User: The site on this MoaB/Mog domain-containing protein from Eubacteriales mixes hydrophobic side chains with a strand rich in lysine and arginine. How can an antibody Fv cover the greasy parts while satisfying the charges and backbone beside them?

Target: MTGELIFYAARKTSLCERSLRKSFSELDMIAGESNFAANCKALGELVVSSLQTNDIVFVTGGLDIGGDTDSPSVFARALADNPPKEMKRLKNSSGSDGYVFATESQAIILLPDDPQQIESIMNGALRGFLKRYRENKMIA

Starting Fv: VH: QVQLQQSGPGLVKPSQTLSLTCAISGDSISTLFSAWNWIRQSPSRGLEWLGRIFYFSTWRNDYALSVKSRITINPDTSKNQFSLQLNSVTPEDTAVYYCAREYDDIDGFEMIWGQGTLVTVSS VL: DIQMTQSPSSLSASVGDRVTITCRASQTIYSRLAWYQQKPGKAPKLLIYAASSLQSGVPSRFSGSGSGTDFTLTISSLQPEDFATYYCQQYDDLYTFGQGTKVEIK

Advisor: The starting design sets heavy Phe33 and Phe56 against the target's Met87 and Phe101. Heavy Ile106 pairs its backbone with target Arg89, while heavy Asp104 and light Asp92 form salt bridges with target Lys88 and Lys85. Numbering is sequential along each chain. All structures and outcomes here are computed from models of the interface, not measured.

User: What does mutating heavy arginine 60 to proline do?

Advisor: It is predicted to weaken binding. This CDR-H2 arginine rests on target Ala80 and hydrogen-bonds to its backbone. Proline cannot donate that bond, and the model finds no reliable placement for the mutant.

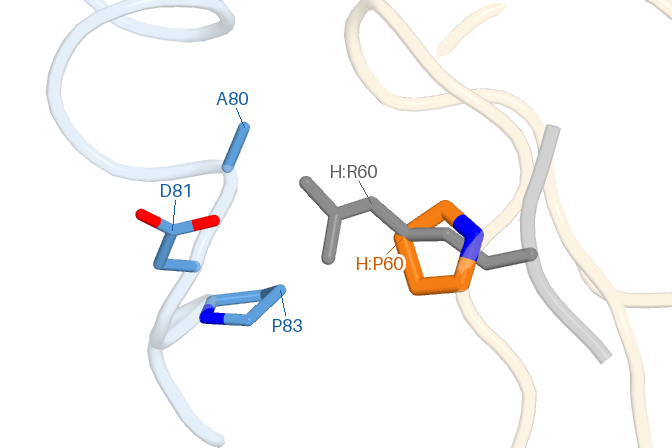
Heavy arginine 60 to proline near target Ala80, with the old side chain gray, the new one orange and target residues blue. Throughout, dashed lines are the polar contacts of just the one model drawn; the text goes by what most predictions agree on, which may be fewer bonds.

User: And heavy aspartate 107 to tyrosine, in CDR-H3?

Advisor: This design scores below the running best. The aspartate only grazes target Ala125, yet with tyrosine the binding mode becomes uncertain. The ring may be too bulky here.

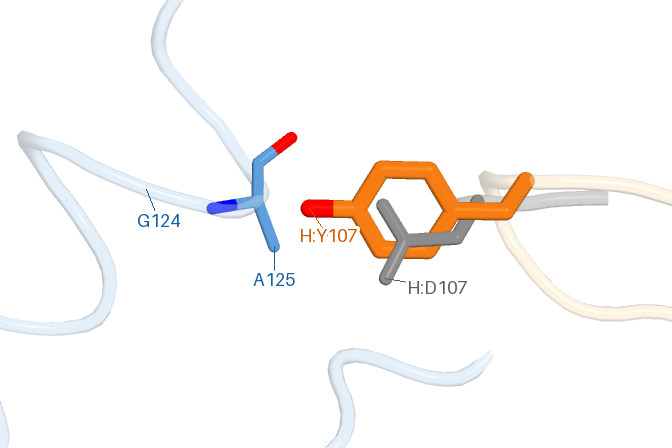
Heavy aspartate 107 to tyrosine, with target Gly124 and Ala125.

User: What about heavy arginine 60 to tyrosine?

Advisor: It ranks lower, again without a dependable pose. Both replacements tried here lack arginine's flexible reach, which the bond to target Ala80 probably needs.

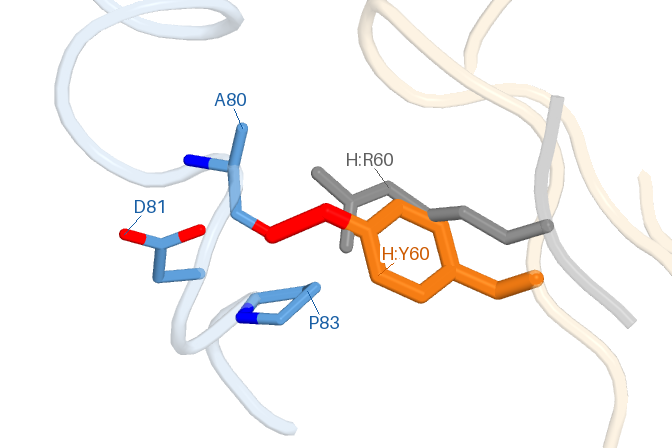
Heavy arginine 60 to tyrosine, with target Ala80, Asp81 and Pro83.

User: Light aspartate 92 to glutamate?

Advisor: The ranking hardly moves, so aspartate stays. Either acid at this CDR-L3 position forms the salt bridge with target Lys85.

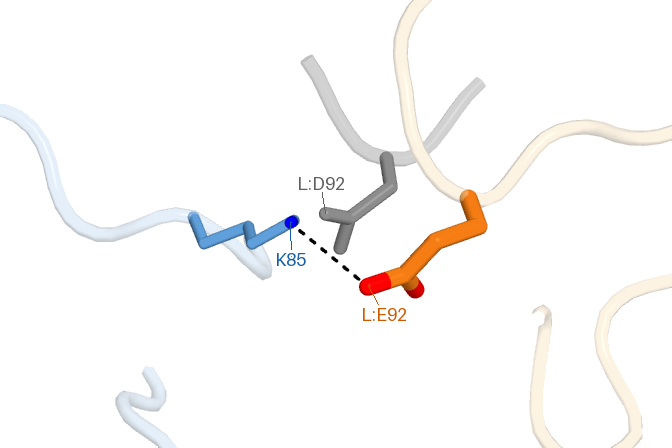
Light aspartate 92 to glutamate beside target Lys85.

User: How does heavy aspartate 105 to asparagine fare?

Advisor: It is more likely to bind, by the model, and becomes the running best. The aspartate lay against target Arg89 without a salt bridge; asparagine just brushes Lys88, Arg89 and Lys91. Elsewhere, heavy Asp107 settles onto target Ala125 and heavy Glu110 gains a salt bridge with Lys91. Removing a charge may let this acidic CDR-H3 loop seat better.

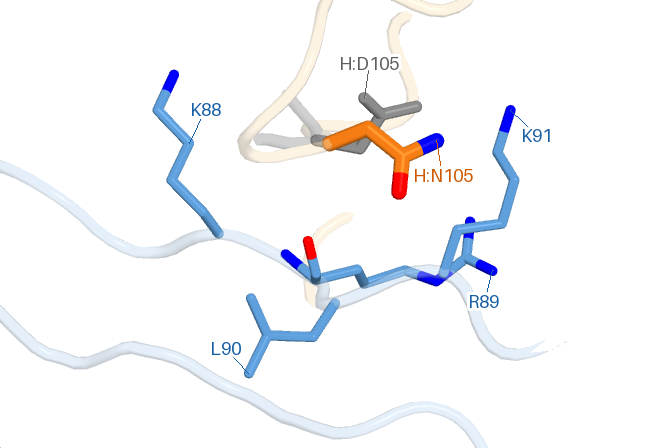
Heavy aspartate 105 to asparagine beside target Lys88 through Lys91.

User: And heavy tyrosine 103 to asparagine?

Advisor: The mutation is expected to help and is kept. In the running best, the tyrosine touches and hydrogen-bonds to target Arg89, whereas asparagine makes no lasting contact. The contacts do not explain the gain.

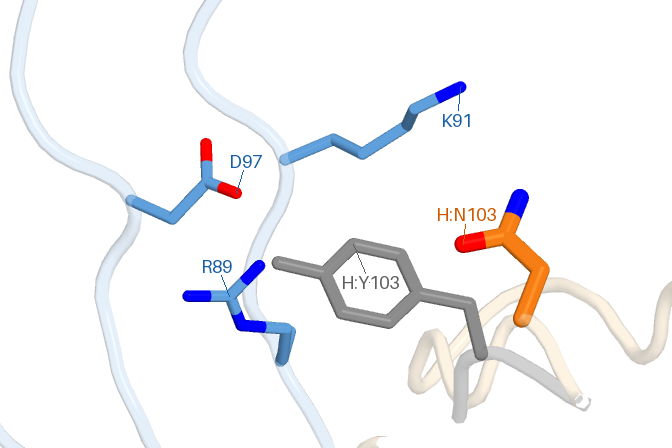
Heavy tyrosine 103 to asparagine, with target Arg89, Lys91 and Asp97.

User: Light aspartate 92 to phenylalanine?

Advisor: That is expected to hurt. At this stage neither side chain holds a steady target contact, but light Arg32 now comes near the similarly charged target Lys88. Since glutamate was tolerated, an acid here may offset the surrounding positive charge.

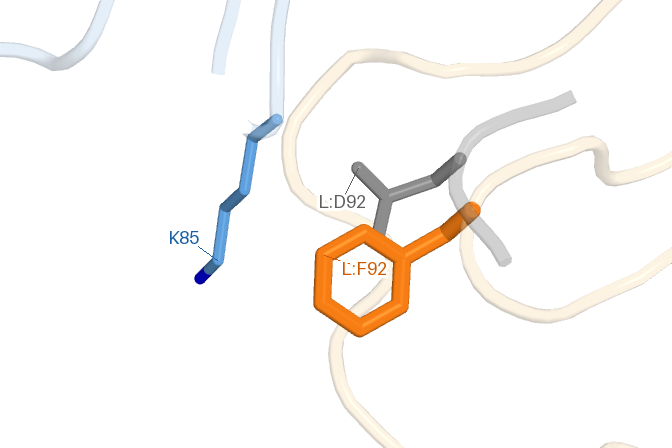
Light aspartate 92 to phenylalanine, with target Lys85.

User: What happens with heavy asparagine 103 to glutamine?

Advisor: It scores above the running best and replaces it. Where asparagine had no steady partner, glutamine lies against target Arg89 and hydrogen-bonds to Lys91. The extra methylene plausibly supplies reach without tyrosine's bulk.

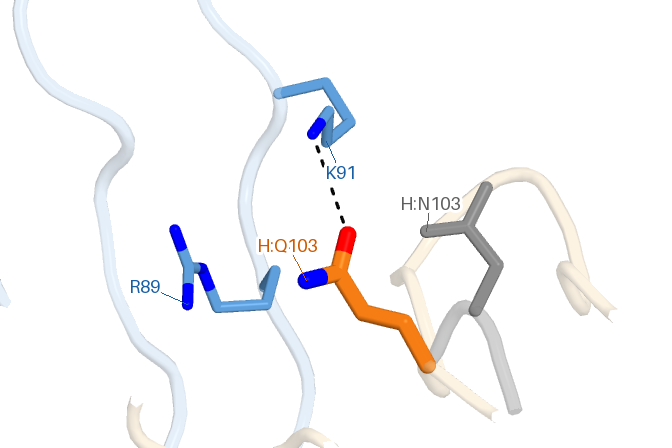
Heavy asparagine 103 to glutamine beside target Arg89 and Lys91.

User: Heavy isoleucine 106 to threonine?

Advisor: This is predicted to strengthen binding, and it carries forward. Isoleucine contacts target Lys88, Leu90, Ala125 and Phe129. Threonine retains the backbone pairing with Arg89, nestles among Lys88, Leu90, Val100 and Phe129, and hydrogen-bonds to the backbone of Ala125. Its methyl and hydroxyl seem to suit a greasy pocket with a polar edge.

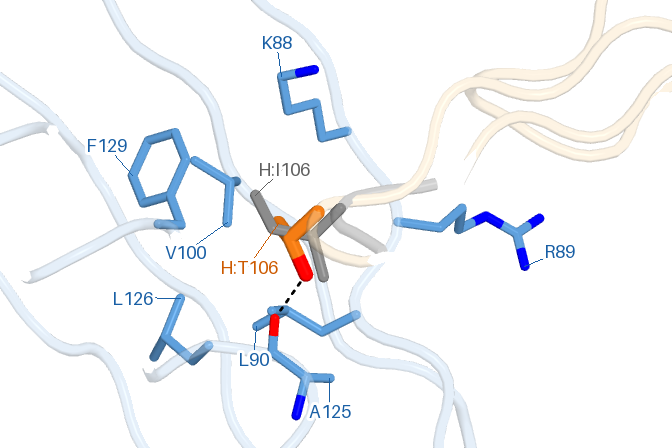
Heavy isoleucine 106 to threonine among target Leu90, Val100, Ala125 and Phe129.

User: What about heavy phenylalanine 54 to leucine, in CDR-H2?

Advisor: The design ranks higher and is the new running best. Neither residue steadily touches the target. Heavy Glu110 regains its salt bridge with target Lys91, which had lapsed, while heavy Gln103 loses its hydrogen bond to that lysine. The effect is presumably indirect, perhaps through how the loops sit.

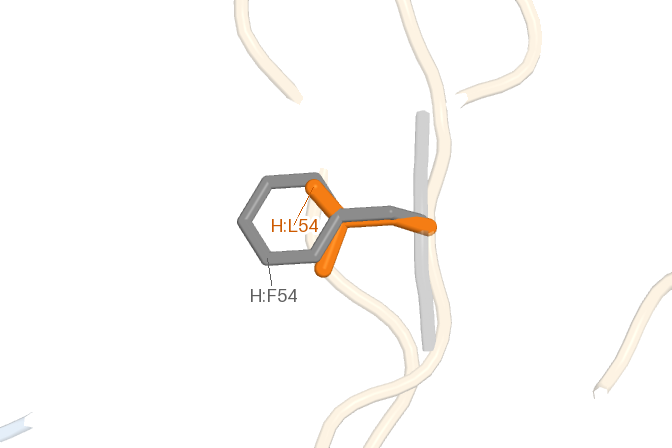
Heavy phenylalanine 54 to leucine, with no target residue close enough to draw.

User: Heavy aspartate 104 to tyrosine?

Advisor: It scores far below the running best. Tyrosine preserves this position's backbone bond to target Arg89 but gives up the salt bridge and packing with Lys88. Heavy Thr106 also trades its contacts with target Lys88, Val100 and Phe129 for one with Ala125. The charge pair appears to anchor this stretch of CDR-H3.

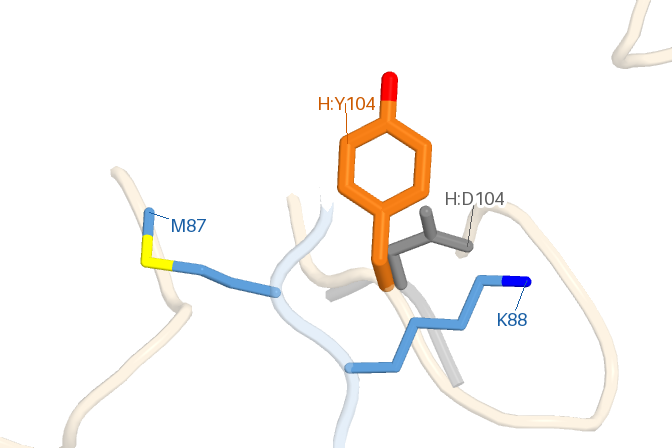
Heavy aspartate 104 to tyrosine beside target Met87 and Lys88.

User: And light arginine 32 to leucine, in CDR-L1?

Advisor: By the model, it is less likely to bind. Arginine leans on target Lys85 despite their like charges, while leucine makes no stable contact. Also lost are heavy Asp104's salt bridge with target Lys88, heavy Thr106's contact with Val100, and a backbone hydrogen bond between light Asp92 and Lys85. Contact with Lys85 may steady the neighboring interface.

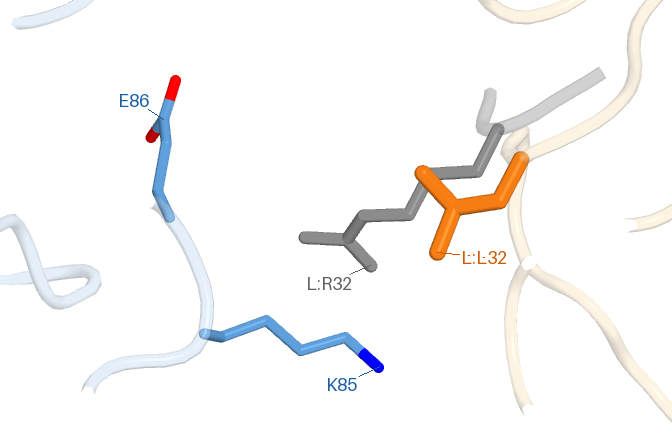
Light arginine 32 to leucine, with target Lys85 and Glu86.

User: Heavy serine 57 to arginine?

Advisor: This one ranks far lower. The small CDR-H2 serine sits against Arg77 on a target helix, and the mutant cannot be placed with confidence. Crowding and charge repulsion are both plausible causes.

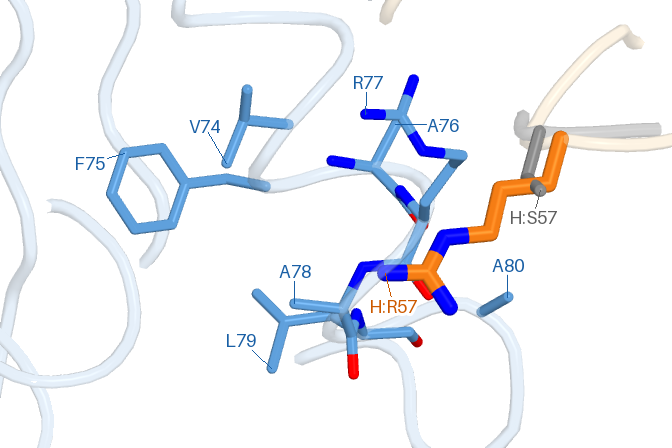
Heavy serine 57 to arginine, laid onto the earlier design's pose beside target Val74 through Ala80.

User: How about heavy aspartate 107 to leucine?

Advisor: It is predicted to weaken binding greatly. Aspartate rests on target Ala125, but leucine finds no steady partner. Heavy Asn105 gains contact with target Arg89, yet heavy Thr106 loses Val100 and Phe129, and light Asp92 loses its backbone bond to Lys85. Together with the tyrosine result, this suggests that a small polar residue here helps shape the loop.

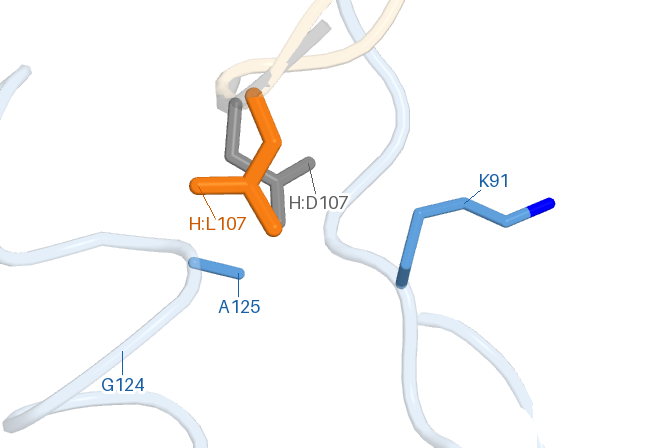
Heavy aspartate 107 to leucine, with target Lys91, Gly124 and Ala125.

User: Light arginine 32 to tyrosine?

Advisor: It scores about level, so arginine remains. Tyrosine keeps the contact with target Lys85, removes the repulsion and hydrogen-bonds to Glu86. Given leucine's result, reaching Lys85 seems to matter more than charge.

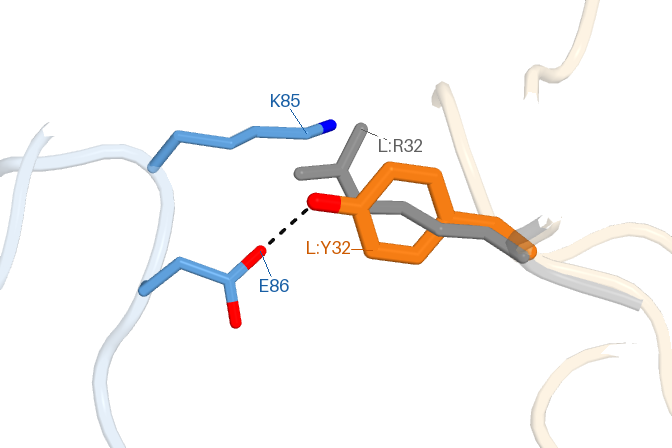
Light arginine 32 to tyrosine beside target Lys85 and Glu86.

User: And heavy leucine 32 to histidine, in CDR-H1?

Advisor: Predicted binding is essentially unchanged, and leucine stays. Both residues touch target Pro72 and make a backbone hydrogen bond with Arg89. Histidine exchanges Ala76 for Ser73 and Tyr99, apparently an even trade.

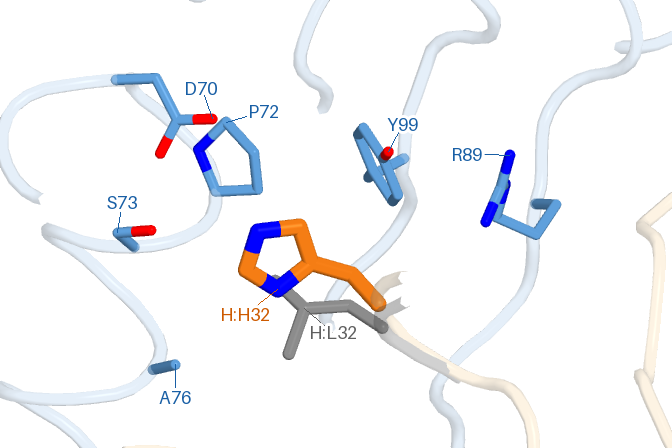
Heavy leucine 32 to histidine, with target Pro72, Ser73, Ala76, Arg89 and Tyr99.

User: Which design comes out best overall?

Advisor: The one carrying heavy phenylalanine 54 to leucine, tyrosine 103 to glutamine, aspartate 105 to asparagine and isoleucine 106 to threonine. It ranks far above the start, with a confidently predicted interface.

Final Fv: VH: QVQLQQSGPGLVKPSQTLSLTCAISGDSISTLFSAWNWIRQSPSRGLEWLGRILYFSTWRNDYALSVKSRITINPDTSKNQFSLQLNSVTPEDTAVYYCAREQDNTDGFEMIWGQGTLVTVSS VL: DIQMTQSPSSLSASVGDRVTITCRASQTIYSRLAWYQQKPGKAPKLLIYAASSLQSGVPSRFSGSGSGTDFTLTISSLQPEDFATYYCQQYDDLYTFGQGTKVEIK

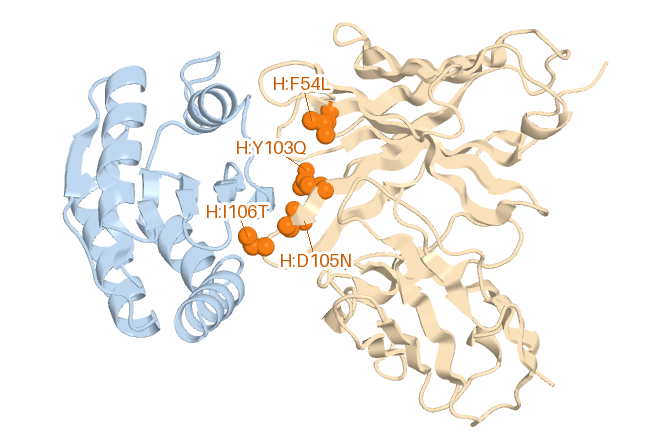
The whole final complex, with the target pale blue, the binder pale orange and side chains that differ from the start as orange spheres.

User: So what does this target want from a binder?

Advisor: The predictions favor CDR-H3 pairing its backbone with target Arg89, with aspartate at heavy 104 for Lys88 and threonine at heavy 106 for the pocket between Leu90, Phe129 and the Ala125 backbone. Neutral amides suit heavy 103 and 105, while heavy Glu110 meets target Lys91. Heavy Phe33 and Phe56 cover target Met87 and Phe101, though neither was varied. Heavy 60 favors arginine for the Ala80 backbone, and heavy 54 favors leucine over phenylalanine. Near target Lys85, the model prefers an acid at light 92 and arginine or tyrosine at light 32.

It disfavors arginine at heavy 57, facing target Arg77, and bulky or hydrophobic replacements for the aspartates at heavy 104, heavy 107 and light 92.